Student: At this site a leucine in a target loop meets the antibody through both side-chain packing and a backbone hydrogen bond. The target is a HicB family antitoxin from a type II toxin-antitoxin system of Ectothiorhodospiraceae.

Target sequence: MNAPHYPVRIERDAAGRYLATCRDVPEALTDGAGRDEAKTEMADALMVALEGYRLDGRPLPSASRPEPGEVLIRVKAD

Starting antibody Fv: VH: QVQLVQSGAEVKKPGASVKVSCKAFGYTFTYYFIHWVRQAPGQGLEWVGWIIFATGLTRYAQKFQGRVTMTRDTSISTAYMELSRLRSDDTAVYYCARNKSYNSMRMDSWGQGTMVTVSS VL: DIQMTQSPSSVSASVGDRVTIACQASQYVYYLLNWYQQRPGKAPQLLIYKASKLQSGVPSRFSGSGSGTDFTLTINSLQPEDFATYYCQQTLKHPYTFGGGTKLEIK

Co-folded model of the target and the binder:
Amino acid sequence: MNAPHYPVRIERDAAGRYLATCRDVPEALTDGAGRDEAKTEMADALMVALEGYRLDGRPLPSASRPEPGEVLIRVKAD
Amino acid sequence: QVQLVQSGAEVKKPGASVKVSCKAFGYTFTYYFIHWVRQAPGQGLEWVGWIIFATGLTRYAQKFQGRVTMTRDTSISTAYMELSRLRSDDTAVYYCARNKSYNSMRMDSWGQGTMVTVSS
Amino acid sequence: DIQMTQSPSSVSASVGDRVTIACQASQYVYYLLNWYQQRPGKAPQLLIYKASKLQSGVPSRFSGSGSGTDFTLTINSLQPEDFATYYCQQTLKHPYTFGGGTKLEIK
Repeated sequence: MNAPHYPVRIERDAAGRYLATCRDVPEALTDGAGRDEAKTEMADALMVALEGYRLDGRPLPSASRPEPGEVLIRVKAD
Repeated sequence: QVQLVQSGAEVKKPGASVKVSCKAFGYTFTYYFIHWVRQAPGQGLEWVGWIIFATGLTRYAQKFQGRVTMTRDTSISTAYMELSRLRSDDTAVYYCARNKSYNSMRMDSWGQGTMVTVSS
Repeated sequence: DIQMTQSPSSVSASVGDRVTIACQASQYVYYLLNWYQQRPGKAPQLLIYKASKLQSGVPSRFSGSGSGTDFTLTINSLQPEDFATYYCQQTLKHPYTFGGGTKLEIK
């Protein structure tokens, strides 16, 4: 299955949590207690956001090429 | 630790506009959604929209599209909701609420509410 | 818009009772449902998120269950501070609609 991948930026915030953001899906904002949790939460946030696009009849956002410091995150299935 | 403090009660005539503020204390507002939710007297909760504080991206309930504008001022950690062309059925308490995670919409911090009364 | 139907609209119960409140979505919302408590004159407070996850600081007598379209909030061994109005909210897509509320009153 070729689930979409999106480039994601994960940065530690002032409170010590890891903020995850996605330039191609700007509403998919989430965080985690560590980098791995933030990645897991972002995969889920992307799934929810893309379902919203589909229910609204909107085309899914195109994935950009990663910039330095970004990681590709596979959208959570289901 | 996060405290949201809203502007004071407003009395408006039909056709006017109102702008409610929501200032965050004790944390940087940059990384949050700010939702606006209203409650007419004796009624339930109604979602108006959200703004992502860091980027200014907004989403509004369709019923308010064209009458509501949500903005923020990052320099003073304050979000705003402006509702125009007010009518009597806009009378409600307007709450701001914060959440960080799109996939849960955990509105875990709420302002005290701002009563907006629209009467002739 | 996704409509959220709560039942009952009100319930009378005694301290120590177990109360169950239902919430039904007009379409499939997965696990994307929150529960809030609102005491008179106060802002709502989050109790449960993602259908079943307990918010930090919320007593364990509160629990949530369900997925898809049918959801339940359960309060075991009611305490005096639990007499309030309860709202469900779907969080799948905007507008993030709330149920009509369930008022829990002392019997």

How should I read the comparisons?

Tutor: Every structure and every effect on binding comes from computation, with no measurement behind it. Numbering runs sequentially along each chain. Binder residues carry VH or VL, and the others belong to the target.

Student: Is binding preserved in the VH Ser101Asn variant?

Tutor: Preserved and improved, the prediction says. In CDR-H3, the serine rests against Thr30 and hydrogen-bonds to it. Asparagine keeps both contacts and adds a hydrogen bond to Asp31, so its longer reach probably explains the gain. This becomes the running best.

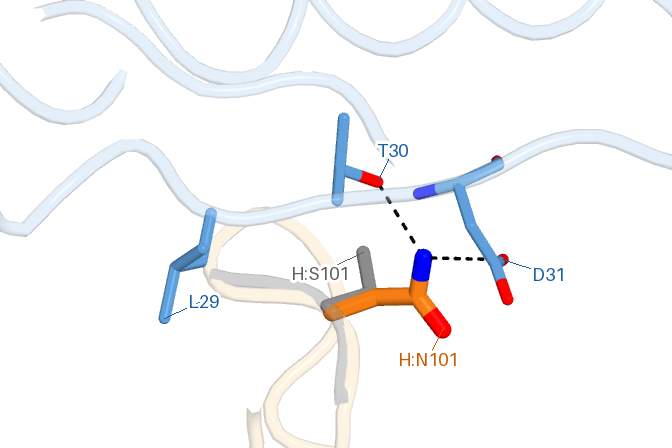
VH Ser101Asn beside target Leu29, Thr30 and Asp31, with the old side chain gray, the new one orange and target residues blue. The close-ups each come from a single predicted structure, whose polar contacts are dashed; the text counts only contacts that most of the models share.

Student: Would ordering VL Thr91Leu give me a better binder than I have now?

Tutor: No, a worse one is predicted, so threonine stays. This CDR-L3 residue only grazes Val48, and leucine finds no lasting contact. Elsewhere, VH Tyr102 loses its packing against Ala28, and VL Lys93 its salt bridge to Asp56. The extra bulk may displace neighbouring loops.

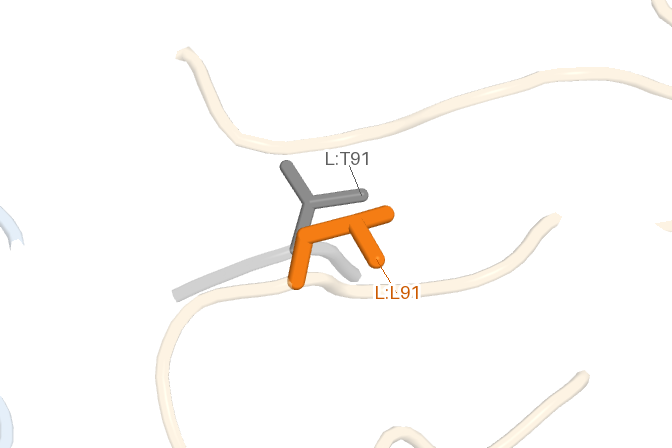
VL Thr91Leu, with no target residue close enough to draw.

Student: Does VH Tyr102Asp reduce affinity for the target?

Tutor: Yes, predicted affinity falls sharply. This CDR-H3 tyrosine lies against Glu27, Ala28, Val48 and Ala49, while its backbone hydrogen-bonds to that of Leu29. The aspartate variant cannot be placed reliably, so its contacts are unknown. A small, charged group plausibly suits neither the nonpolar surface nor nearby Glu27.

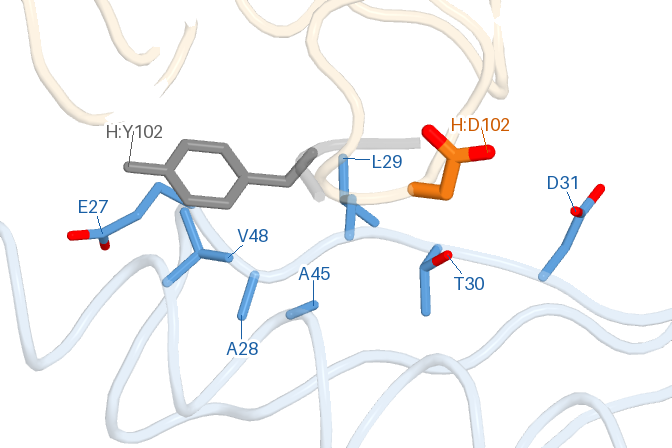
VH Tyr102Asp laid onto the earlier design's pose, with target Glu27, Ala28, Leu29, Thr30, Asp31, Ala45 and Val48.

Student: True or false: VH Asn99Ala would boost affinity.

Tutor: True, computed affinity goes up, and alanine joins the running best. Neither residue at this CDR-H3 position holds a steady target contact. Packing is gained elsewhere, between VH Leu57 and Glu27 and between VL Tyr30 and Asp78, which suggests an indirect effect on how the loops sit.

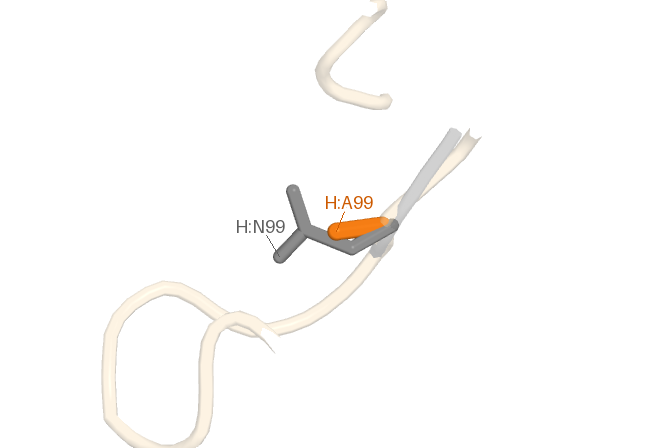
VH Asn99Ala, with no target residue near enough to show.

Student: Is VH Tyr102Phe enhancing, neutral or detrimental to affinity?

Tutor: Neutral in the model. Phenylalanine keeps the same packing partners and the backbone bond to Leu29, so the hydroxyl appears dispensable. The running best retains tyrosine.

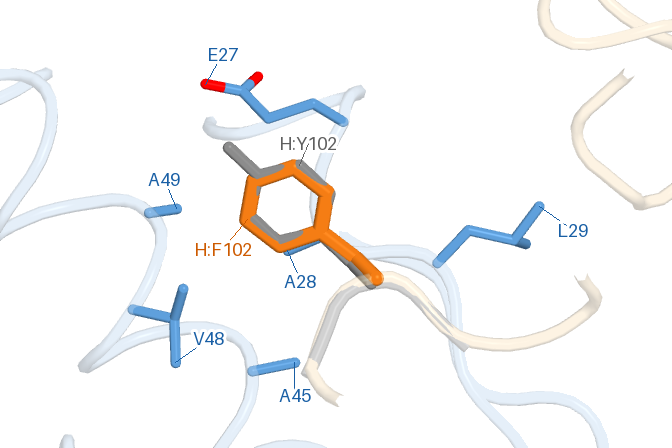
VH Tyr102Phe among target Glu27, Ala28, Leu29, Ala45, Val48 and Ala49.

Student: Is binding preserved with VH Tyr102Val?

Tutor: No, predicted binding is reduced. Valine keeps the backbone bond and its packing with Glu27 and Ala28, but trades Val48 and Ala49 for Ala45. VH Asn103 picks up Val48 and VH Phe33 picks up Glu27, while VL Tyr30 loses Asp78. A ring seems to span the gap between the target's loop and helix better.

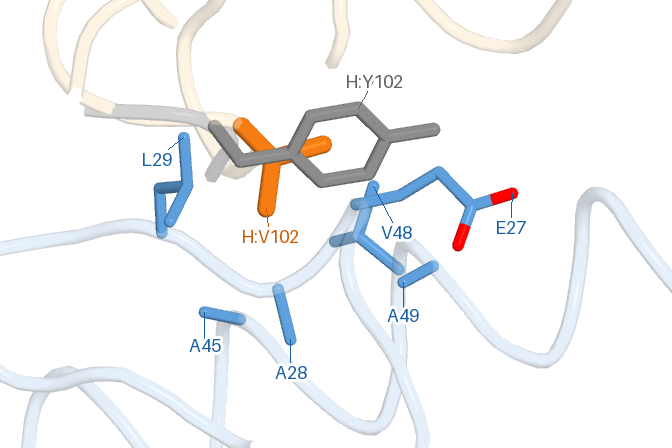
VH Tyr102Val among target Glu27, Ala28, Leu29, Ala45, Val48 and Ala49.

Student: Would VH Ile52Tyr give me a better binder?

Tutor: No, an equivalent one is expected, so isoleucine stays. Either residue in this CDR-H2 position leans on Leu29. With tyrosine, VH Phe33 gains contact with Glu27, while VH Trp50 loses it and VH Leu57 leaves both Pro26 and Glu27. The rearrangement brings no net benefit.

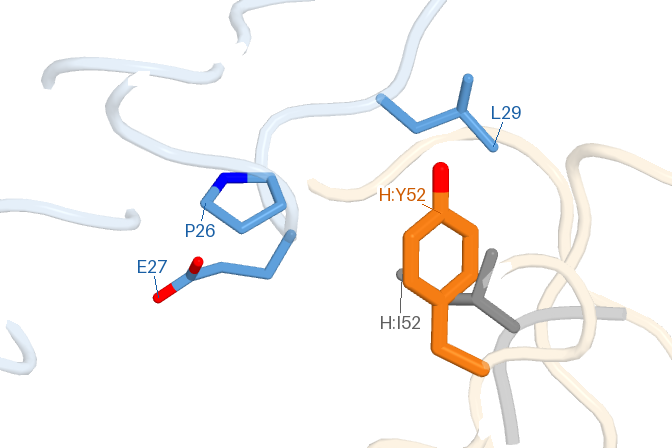
VH Ile52Tyr near target Pro26, Glu27 and Leu29.

Student: Does VH Tyr32Phe reduce affinity?

Tutor: No, modelled affinity seems steady. Both rings merely brush Leu29 from CDR-H1, so the hydroxyl probably has little to do at the interface. The running best is unchanged.

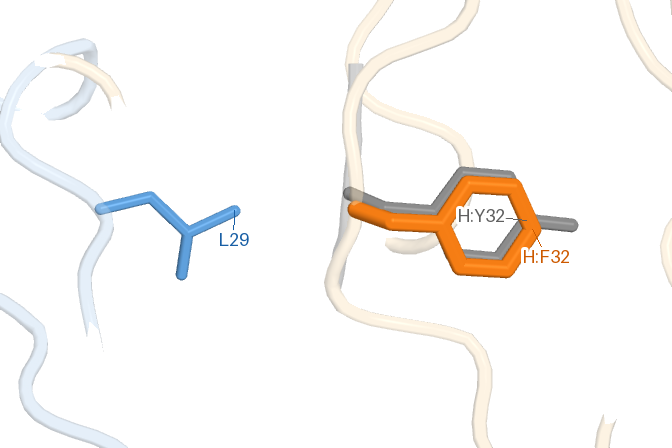
VH Tyr32Phe near target Leu29.

Student: True or false: VH Tyr31Trp would raise affinity.

Tutor: False; predicted affinity stays level, and tyrosine remains. Both side chains cover Leu19, Thr21 and Leu29 from CDR-H1, so the larger ring finds no new partner. A close approach between the positive charges of VH Lys100 and target Arg17 disappears, without evident benefit.

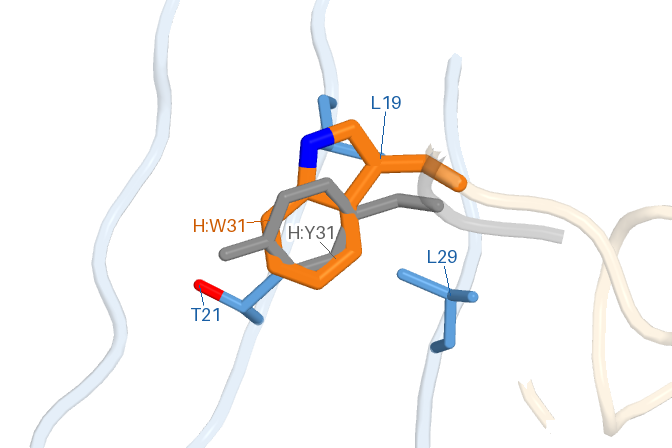
VH Tyr31Trp against target Leu19, Thr21 and Leu29.

Student: How would you classify VH Trp50Arg: enhancing, neutral or detrimental?

Tutor: Strongly detrimental to predicted binding. The CDR-H2 tryptophan packs against Glu27, whereas arginine hardly reaches it, and VH Leu57 loses its contact there too. An opposite charge might look attractive beside a glutamate, but no salt bridge appears. The broad ring likely supplies a surface that flexible arginine cannot.

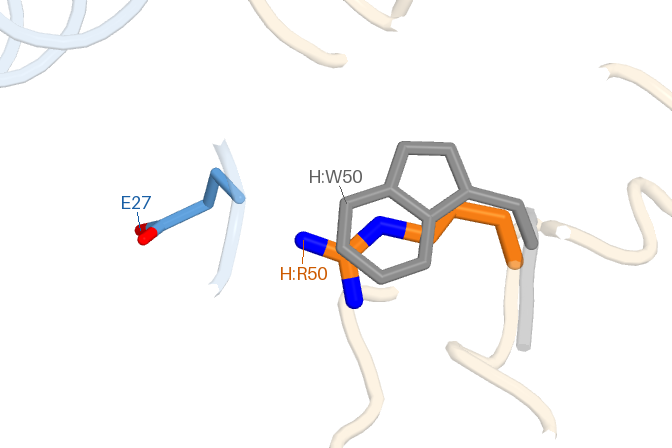
VH Trp50Arg beside target Glu27.

Student: Does the VH Phe33Thr variant preserve binding?

Tutor: No, computed binding is greatly reduced. The CDR-H1 phenylalanine sits against Leu29, while threonine makes no stable target contact. Packing also disappears between VH Leu57 and Glu27 and between VH Asn101 and Thr30, so the ring may support the adjacent loops.

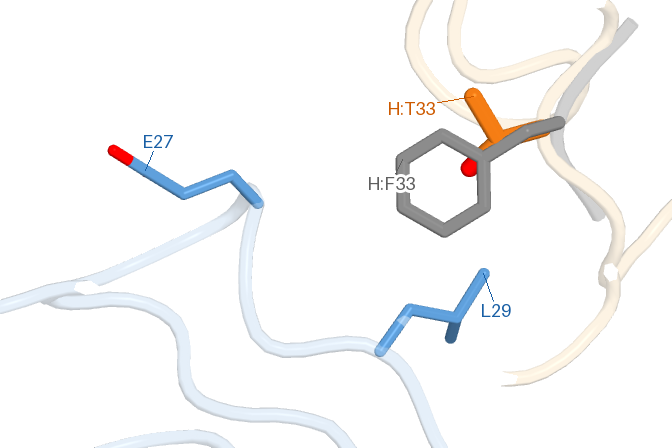
VH Phe33Thr with target Glu27 and Leu29.

Student: Would ordering VH Phe29Ser get me a better binder?

Tutor: Yes, a better binder is predicted, and this step is carried forward. The CDR-H1 phenylalanine presses on Asp13, which serine only skims. Removing a bulky nonpolar group from beside a carboxylate may help, but no new contact explains the gain.

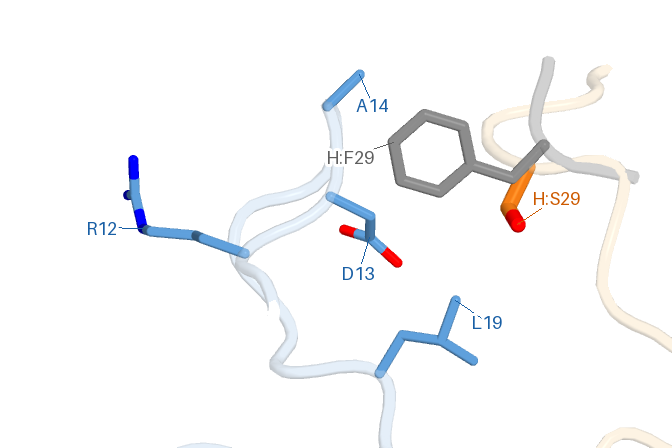
VH Phe29Ser near target Arg12, Asp13, Ala14 and Leu19.

Student: Does VL Lys93Arg lower affinity?

Tutor: No, it seems steady in the prediction, and lysine stays. Both form a salt bridge from CDR-L3 to Asp56. Arginine shifts the packing from Leu55 to Gly52 and approaches the like charge of target Arg58. The shared salt bridge may be what matters most.

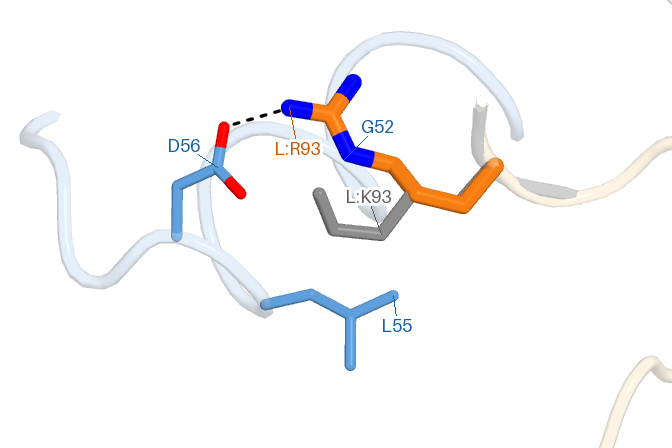
VL Lys93Arg beside target Gly52, Leu55 and Asp56.

Student: True or false: VH Tyr31Ile would boost affinity.

Tutor: False; modelled affinity holds level, so tyrosine is kept. Isoleucine covers the same Leu19, Thr21 and Leu29, while Glu27 exchanges contact with VH Leu57 for VH Phe33. Taken with tryptophan, this suggests that the patch accepts varied hydrophobic shapes.

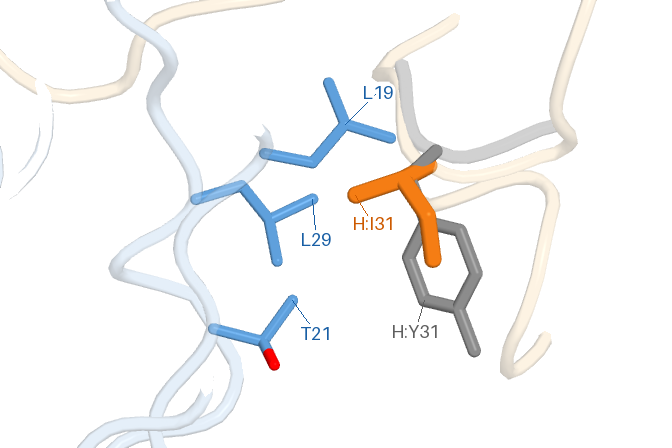
VH Tyr31Ile against target Leu19, Thr21 and Leu29.

Student: Is VH Phe33Ile enhancing, neutral or detrimental?

Tutor: Detrimental, by a large predicted margin. Isoleucine still meets Leu29, but VH Leu57 loses Glu27, VL Tyr30 loses its packing with Glu51, and VL Lys93 loses its salt bridge. VH Ile52 gains Glu27, while VH Arg59 nears the like-charged target Arg58. Touching Leu29 is apparently not enough.

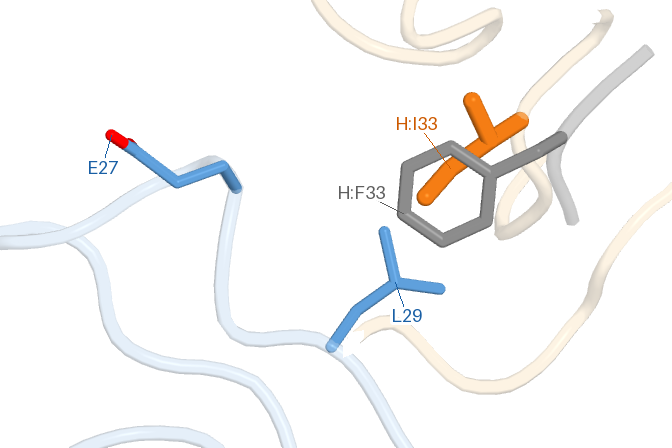
VH Phe33Ile with target Glu27 and Leu29.

Student: Is binding preserved with VH Arg59Lys?

Tutor: Yes, essentially preserved in the model. In the running best, this CDR-H2 arginine has only a glancing contact with Glu27. Lysine lies near the positive charge of target Arg58, and VH Leu57 loses Glu27, at no clear cost. Arginine stays.

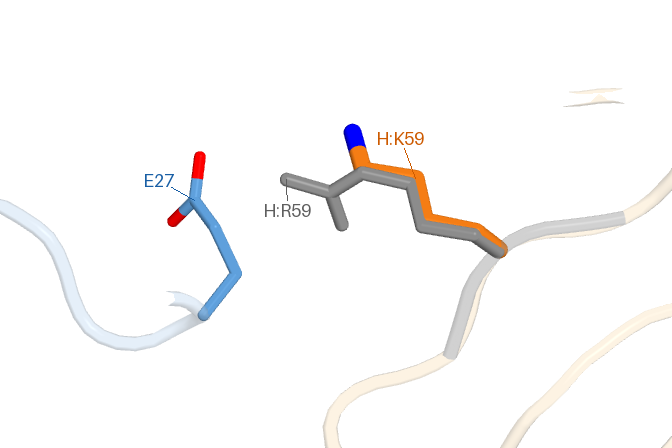
VH Arg59Lys near target Glu27.

Student: Would VH Phe33Leu give me a better binder than the running best?

Tutor: No, a far worse one is predicted. Leucine scarcely contacts Leu29, and packing is lost between VH Leu57 and Glu27 and between VH Asn101 and Thr30. Again VH Ile52 gains Glu27 and VH Arg59 approaches target Arg58. Alongside threonine and isoleucine, this suggests that the ring's size and flat shape matter beyond hydrophobicity.

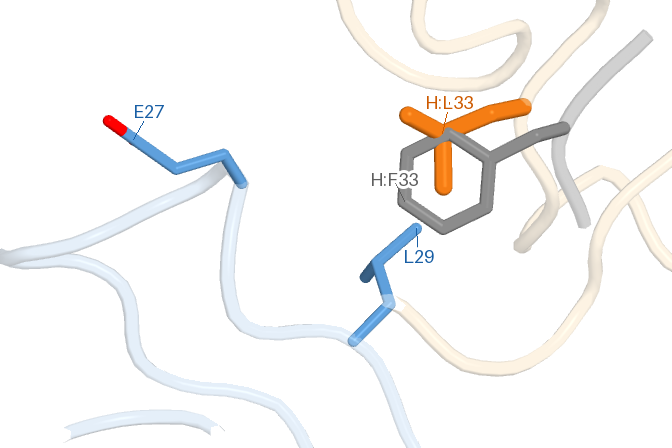
VH Phe33Leu with target Glu27 and Leu29.

Student: Which design ranks highest overall?

Tutor: The one with VH Ser101Asn + VH Asn99Ala + VH Phe29Ser. It is predicted to bind far better than the start, and its interface is modelled with confidence.

Final sequence: VH: QVQLVQSGAEVKKPGASVKVSCKAFGYTSTYYFIHWVRQAPGQGLEWVGWIIFATGLTRYAQKFQGRVTMTRDTSISTAYMELSRLRSDDTAVYYCARAKNYNSMRMDSWGQGTMVTVSS VL: DIQMTQSPSSVSASVGDRVTIACQASQYVYYLLNWYQQRPGKAPQLLIYKASKLQSGVPSRFSGSGSGTDFTLTINSLQPEDFATYYCQQTLKHPYTFGGGTKLEIK

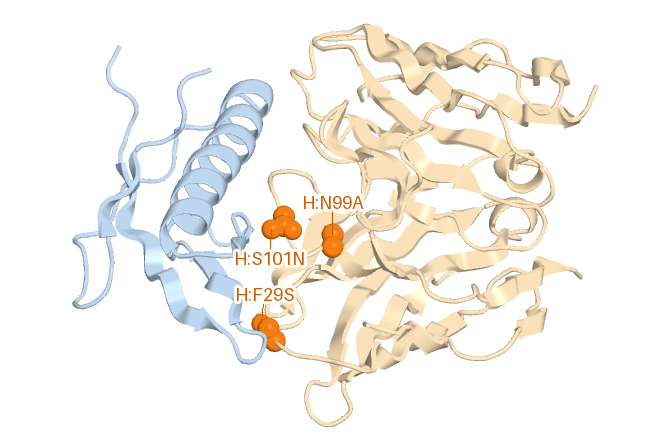
The final complex, with the target pale blue, the binder pale orange and the side chains that differ from the start as orange spheres.

Student: What does this target want from a binder?

Tutor: The predictions favor aromatic packing around the loop from Glu27 to Leu29: phenylalanine at VH 33, tryptophan at VH 50, and tyrosine or phenylalanine at VH 102. VH 31 is more permissive, accepting tyrosine, tryptophan or isoleucine. They also favor asparagine at VH 101, bonding to Thr30 and Asp31, and small residues at VH 29 and VH 99.

Around that core, the modelled interface gives the target's acids polar or positive partners. VH Lys100 meets Asp31, VH Asn103 bonds to Glu41 and Asp44, VL Tyr31 and VL Lys50 also meet Asp44, and VL Tyr30 bonds to Glu51, though no substitution tests these. Either lysine or arginine at VL 93 serves Asp56.

The predictions argue against replacing the core rings with aliphatic, small polar or charged side chains, even an arginine facing a glutamate, and against leucine's added bulk at VL 91.